# Side chains at a minibinder interface with adenylate kinase

The target, adenylate kinase from Candidatus Pelagibacterales: MNLVLFGPPGAGKGTQSDNITKDYNLFKVSTGDLLRDEIKKKTNLGNKIKILIDSGKFVSDEIINDLIKKIISNPKNHDRMIFDGYPRNLNQAKTFDILLNSYNLKIDSVLNLEVDKDILIKRITGRSVCSKCKKIFNDFFNPPNNNHSCLPRFLVRRPDDKAHILENRLKTYFDDTFPVLNYYKKKNILHNISASSDIGSIYKEIKDLLVSLNH

The starting 70-residue minibinder: QRAALERERDALRRRLSEIELYFHVKFGDEVEPDDAPPEIAADPLFRRAQRIYLRLARRLREVQRELARQ

In silico complex, binder last:
Amino acid sequence: MNLVLFGPPGAGKGTQSDNITKDYNLFKVSTGDLLRDEIKKKTNLGNKIKILIDSGKFVSDEIINDLIKKIISNPKNHDRMIFDGYPRNLNQAKTFDILLNSYNLKIDSVLNLEVDKDILIKRITGRSVCSKCKKIFNDFFNPPNNNHSCLPRFLVRRPDDKAHILENRLKTYFDDTFPVLNYYKKKNILHNISASSDIGSIYKEIKDLLVSLNH
Amino acid sequence: QRAALERERDALRRRLSEIELYFHVKFGDEVEPDDAPPEIAADPLFRRAQRIYLRLARRLREVQRELARQ
Repeated sequence: MNLVLFGPPGAGKGTQSDNITKDYNLFKVSTGDLLRDEIKKKTNLGNKIKILIDSGKFVSDEIINDLIKKIISNPKNHDRMIFDGYPRNLNQAKTFDILLNSYNLKIDSVLNLEVDKDILIKRITGRSVCSKCKKIFNDFFNPPNNNHSCLPRFLVRRPDDKAHILENRLKTYFDDTFPVLNYYKKKNILHNISASSDIGSIYKEIKDLLVSLNH
Repeated sequence: QRAALERERDALRRRLSEIELYFHVKFGDEVEPDDAPPEIAADPLFRRAQRIYLRLARRLREVQRELARQ
């Protein structure tokens, strides 16, 4: 089973991909993790990536495609992958299909987490973390209460992002993602999942969908 | 011309994706141009990357608006 997971910022995509990975014994493919792992291994490429990142330079699509190819070419990973954060644009999606086909692989399902923009803003702006116990709270959905044993002064709000920066990033995400989702919709492998509820309820819907698709 | 605008749009989208990945690799998976802890948001490399991101995002919106008029 080879999956792709889409979701806007604040949709809980990372948590859902971790849940799916655990329950279905998949290999999670995240471009950030691939780059960090390459750096950690201190390969020639990893050392080059580290120099780029530490000097404030960006990693090209060619490097990402090479790392994706290394994962896909390993037979141990075949039919046991979930892709999180790749592909990000239509060109990557087409290149990805060509690469998968060269190994007699395909994407079986594309899961798209759908969330209202207003809910996303609340999820991001309302988030806080206790610096002592590391518990995560949200002013709108899971506020701190008497059951939190640490002092209120340890609650650290995620950065005060200006609403216009968040709105621009959300707009860019949807504009870039729409062509990719349409590409997968035309292939009849796109499945939309309402992600406006809590993490557990969303995951139950994901599991029900995967059962209905004989996974 | 339309073809030139489409090429610029695609290049800008690619560049913005590279910068988003830079934030994730350098500063952490949950770090975004608009969502970072205060100590990261004050980092000179974060601020430089954020300025580039916002400039390119503004240009992309201009290009998309022009394409919509075509």

The site combined a hydrophobic patch, including target L35, I53, F58 and I64, with charged residues such as R36, D54, D61 and R88, and a helix bearing I165, R169 and D176. Binder helix 1 covered the patch, an acidic loop reached target R36 and R169, and helix 3 ran from the patch to the target helix.

All structures and binding outcomes here were predictions, with no measurements behind them. Each round applied several edits to the best design so far, and they were carried forward only if predicted binding improved.

## Helix 1 and the hydrophobic patch

Round 1 made E18D, L21H, E30D and R48K, and the predicted grip on the target loosened. Binder L21 had nestled against target T31, L35 and I64, whereas the more polar histidine met F58 in a shifted pose. Lysine also lost binder R48's hydrogen bond to the target G56 backbone. Losing the leucine's packing was a plausible cause.

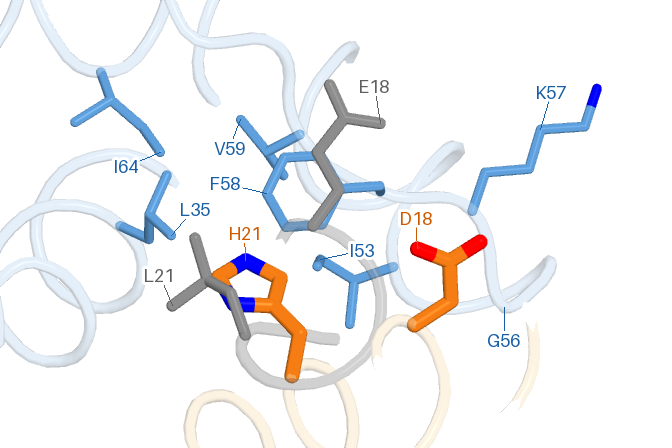
L21H and E18D near target L35, F58 and I64, with old side chains gray, new ones orange and target residues blue. These views use one predicted model apiece and draw its polar contacts as dashes; the text follows the consensus of the predictions, so the two can differ.

In round 2, I19N, Y22V, E32D and D35I rendered the modelled binder less sticky. Binder I19 and Y22 had rested on target F58, and binder E32 had paired with target R169. The variant could not be placed reliably, but smaller or more polar side chains may have covered the patch poorly.

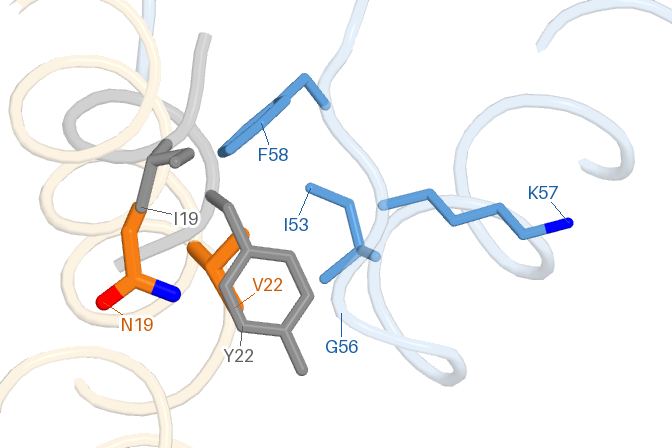
Y22V and I19N near target I53, G56 and F58.

Adding R15S, R48M and R61Y in round 3 was expected to leave binding about the same. Binder positions 15 and 48 released target F58 and G56, while the new tyrosine leaned on target H164 and E167 as the pose shifted. Either the lost contacts mattered little or new ones compensated.

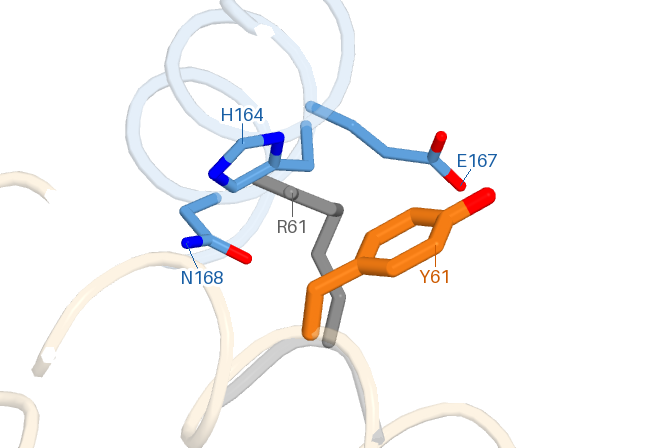
R61Y near target H164, E167 and N168, with the old binder laid onto the new pose.

With V25R, K26L and D35Y in round 4, the computed grip loosened, and no dependable pose emerged. Binder V25 had fitted against target L35 and I53, an unlikely home for a long, charged arginine. Leucine also could not reproduce the salt bridge from binder K26 to target D54.

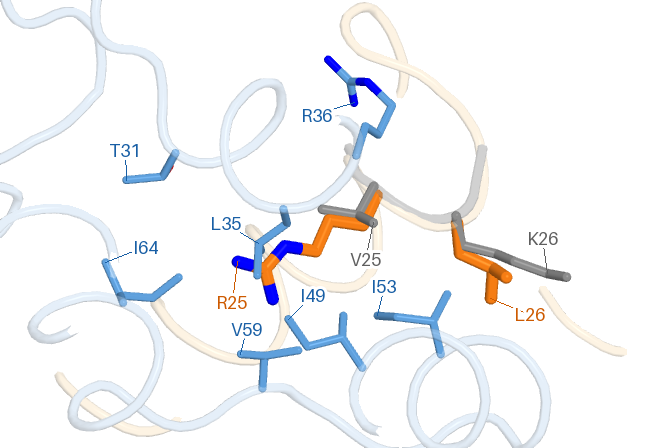
V25R and K26L near target L35, R36 and I53, with the variant laid onto the earlier pose.

## The acidic loop and its neighbours

Round 5 brought E18D, D34N, L45S and I52Q, which left the binder less sticky in the model. Binder D34 had formed a salt bridge with target R169 and touched I165 and L166. Neutral asparagine kept only the I165 contact and a hydrogen bond to R169. Binder position 52 also left target F58, so both charge pairing and packing may have suffered.

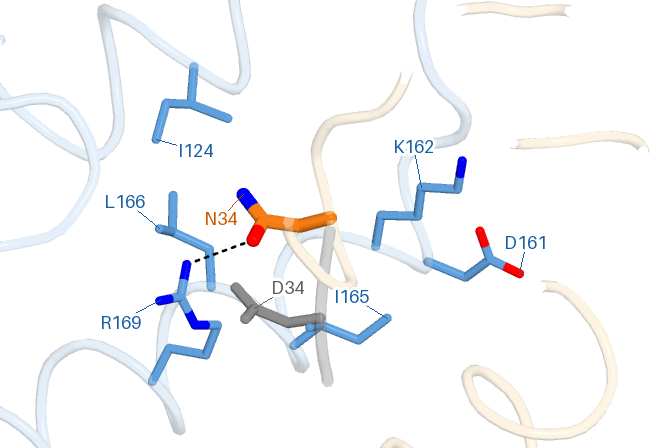
D34N near target I165, L166 and R169.

Adding Y22F, E30G and D35N in round 6 made little predicted difference. Phenylalanine lost the tyrosine's hydrogen bond to the target I53 backbone but still lay against I53, G56 and F58. This suggested that the ring mattered more than its hydroxyl.

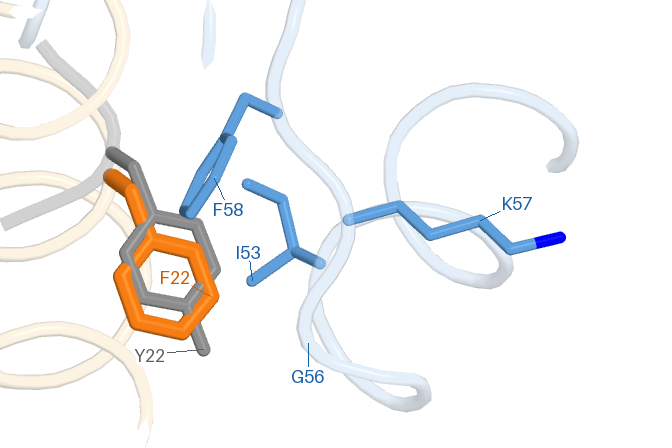
Y22F near target I53, G56 and F58.

Round 7 tried Y22I, A36F and Q64R, and the predicted grip weakened. Of the binder residues replaced, only Y22 had made substantial contact. The new pose was uncertain, but isoleucine, like valine, is branched near the backbone and may have substituted poorly for a flat ring.

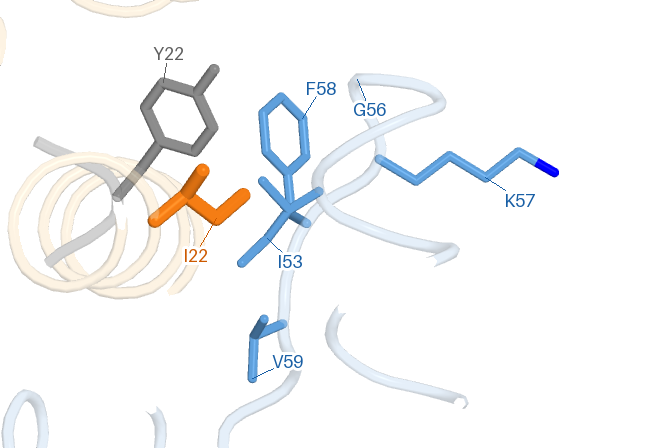
Y22I near target I53, G56 and F58.

In round 8, R15A, H24G, K26R and Q50E reduced the binder's computed stickiness. Arginine at binder position 26 still touched target I53 but lost the salt bridge to D54. Glycine kept the backbone hydrogen bond to target R36, though it tends to destabilize helices. A new salt bridge from binder E50 to target K162 apparently did not compensate.

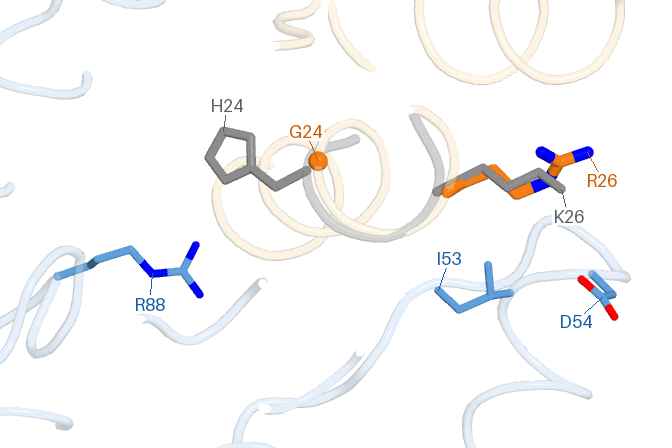
K26R and H24G near target I53, D54 and R88.

Adding Y22F, H24E, E30D and P37D in round 9 was predicted to leave binding much as it was. Phenylalanine again preserved the ring's packing. Binder E24 gained a salt bridge to target R88, showing that an extra charge pair need not yield a net gain.

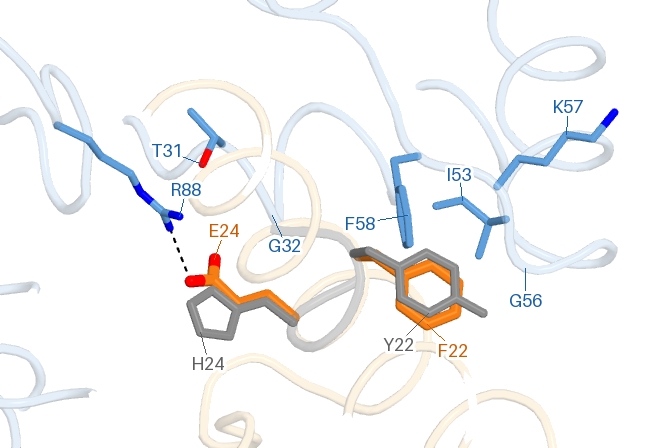
Y22F and H24E near target I53, F58 and R88.

## Packing on both sides of the site

Round 10 combined R15Y, L45H, R48K and L54P, and the modelled grip loosened greatly, leaving no trustworthy pose. Binder L54 had sat against target I165. Proline lacks the backbone amide hydrogen that a helix uses, so it may have distorted helix 3 as well as disturbing that contact.

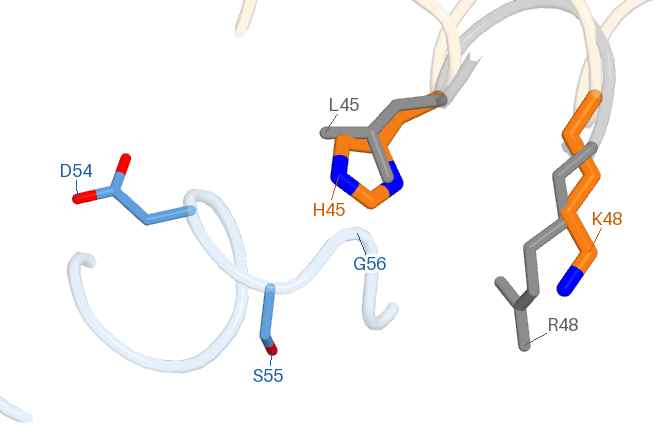
L45H and R48K near target D54, S55 and G56.

In round 11, E18R, I19F, D34K and A49L rendered the binder far less sticky by prediction. Its placement was unresolved, but D34K put a positive charge where aspartate had paired with target R169. Larger side chains at binder positions 19 and 49 may also have crowded target F58.

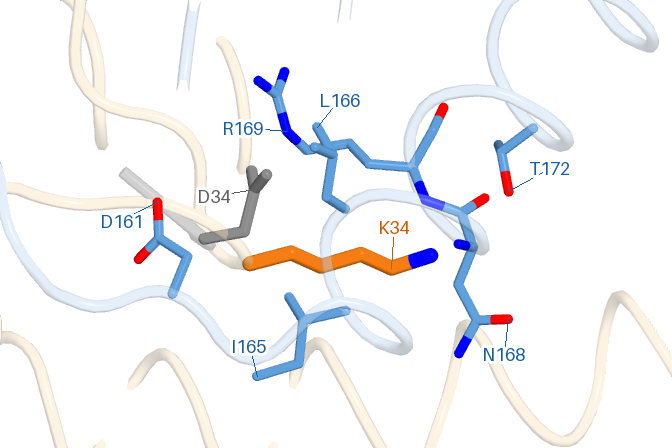
D34K near target I165, L166 and R169, with the variant laid onto the earlier pose.

Adding R15V, I19V, D34K and L54Y in round 12 was expected to make binding far weaker, and the pose was again unreliable. The repeated charge reversal pointed to repulsion from target R169, although the other edits all replaced residues that had touched target F58 or I165.

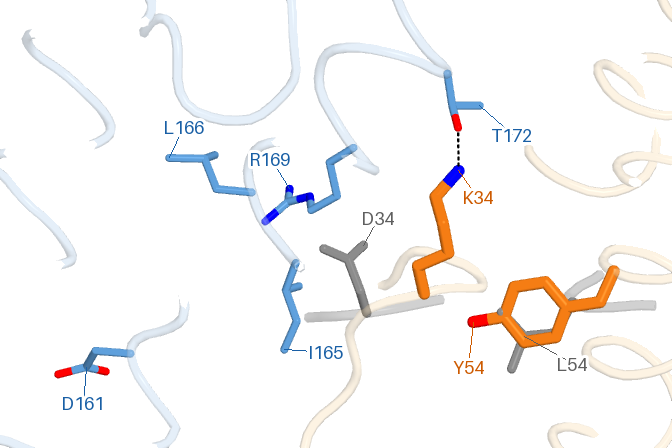
D34K and L54Y near target I165, L166 and R169.

## The polar rim

Round 13 made E18D, R48Y, L60A and Q64M, and the predicted grip slackened. Aspartate retained binder E18's negative charge, which had lain near target D61, and tyrosine displaced the arginine bonded to target G56. Without a dependable pose, the contacts could not explain the loss.

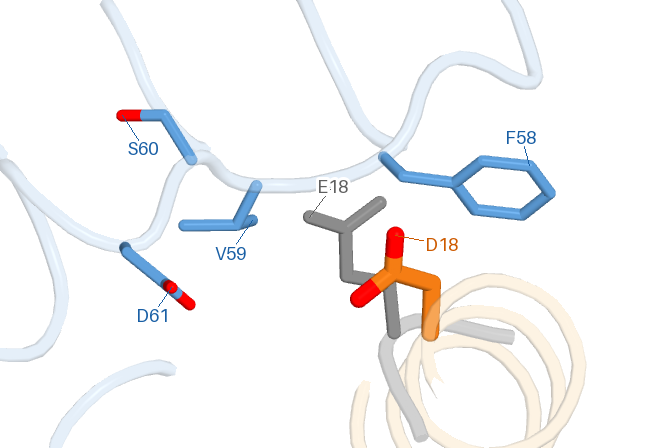
E18D near target F58, V59 and D61.

In round 14, E18D, K26L and E30M left the modelled binder less sticky and its position uncertain. Binder E30 had made no lasting contact, so the likelier causes were the shortened acid at position 18 and removal of the lysine that had paired with target D54.

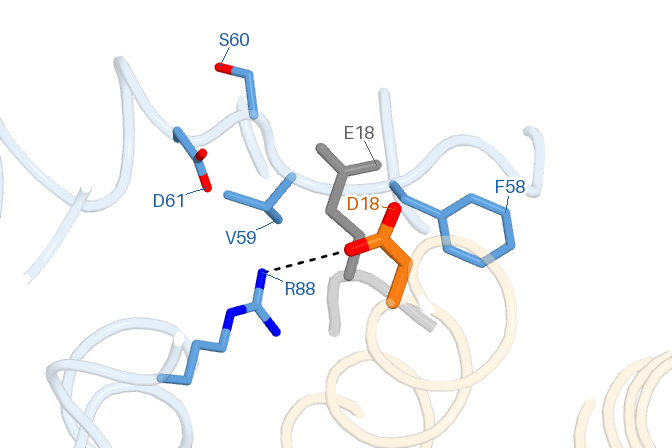
E18D near target F58, D61 and R88.

Adding E18R, Y22F, K26M and L45A in round 15 was predicted to weaken binding. No clear pose resulted. Y22F had been tolerated before, whereas methionine could not form a salt bridge with target D54, again casting suspicion on binder position 26. The starting sequence remained the best design so far.

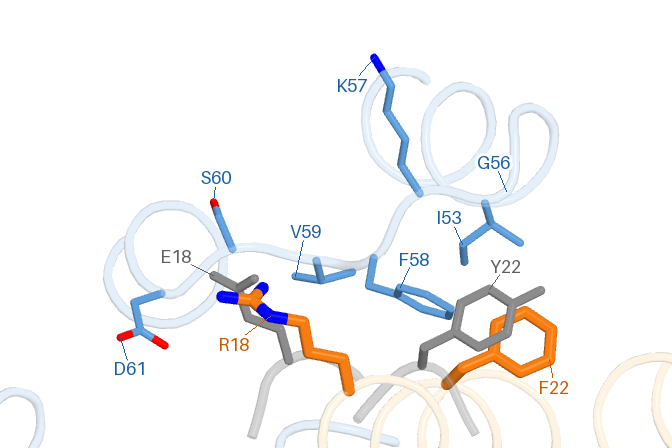
Y22F and E18R near target I53, F58 and D61.

Round 16 made R13S, R61Q and Q64R, and the predicted grip tightened. Binder Q64 had only grazed target D175, but arginine formed salt bridges with both D175 and D176. Binder S13 hydrogen-bonded to target D176 in place of the old salt bridge, and binder Q61 bonded to target N168. Positive charge may have been better placed at position 64, although Q64R had also appeared, with different partners, in round 7. All three edits were carried forward.

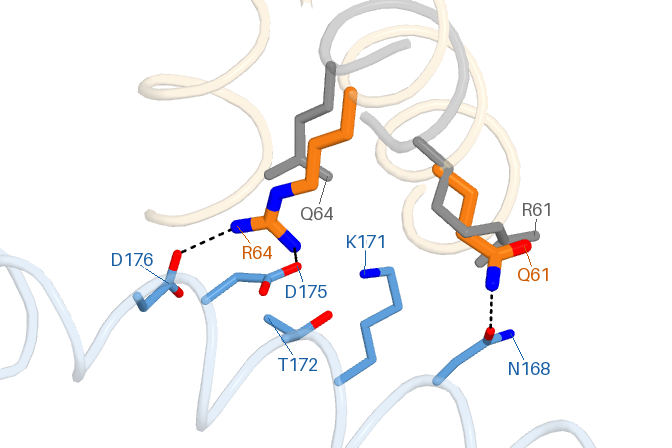
Q64R and R61Q near target N168, D175 and D176.

In round 17, E18R, F23L, A57S and R58D rendered the modelled binder far stickier than the best design so far. Binder S57 hydrogen-bonded to target N168, which alanine had only brushed, and binder D58 bonded to target H164 and N168, where arginine had made no lasting contact. Nearby, binder L60 settled against target T172, and binder Q61 engaged target K171 and T172.

E18R gave up contacts with target V59 and the D61 backbone but removed the like-charge pairing with D61. Binder position 23 stayed off the interface. The new hydrogen bonds and reduced repulsion plausibly both helped, though no edit was isolated and E18R had not rescued rounds 11 or 15. All four edits were kept.

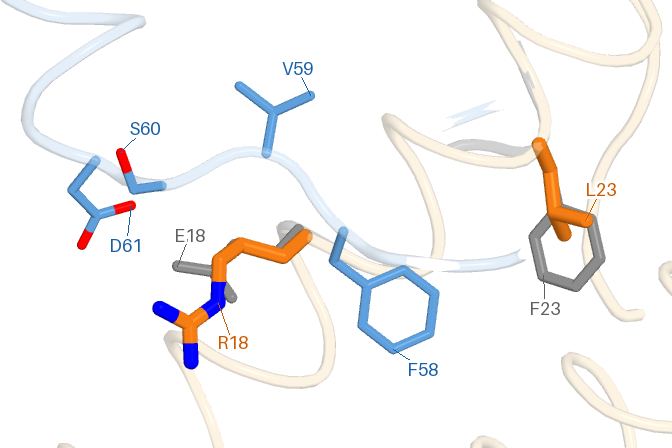
E18R and F23L with target F58, V59 and D61.

## The whole interface

The best design overall carried R13S, E18R, F23L, A57S, R58D, R61Q and Q64R. It was predicted to bind far better than the start, with a confidently modelled interface.

Its sequence: QRAALERERDALSRRLSRIELYLHVKFGDEVEPDDAPPEIAADPLFRRAQRIYLRLSDRLQEVRRELARQ

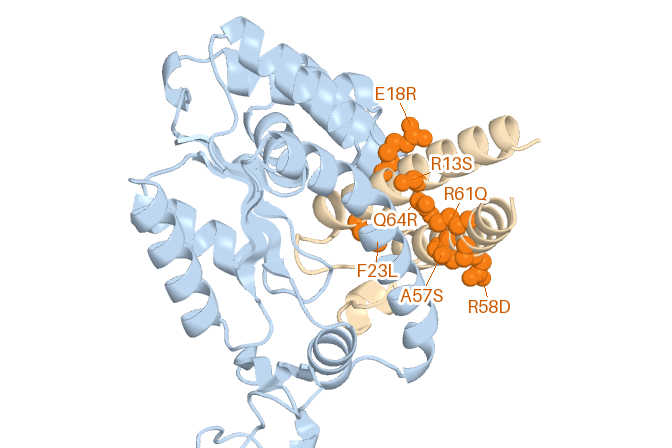
The final complex, with the target pale blue, the binder pale orange and side chains that differ from the start as orange spheres.

Because edits came in groups, preferences at single positions remained inferences. The predictions favored hydrophobic binder residues I19, L21 and V25, plus an aromatic ring at position 22, over the target patch, with L54 against target I165. Around this core they favored complementary charges: binder K26 with target D54, binder E20 with target R88, and binder E32 and D34 with target R169.

Along helix 3, they favored hydrogen-bonding S57, D58 and Q61 facing target H164, N168 and T172, and R64 facing target D175 and D176. The changes to avoid, by prediction, were polar or charged residues in the hydrophobic core, a branched aliphatic residue at binder position 22, aspartate at 18, replacement of K26, loss or reversal of the charge at 34, and proline within helix 3.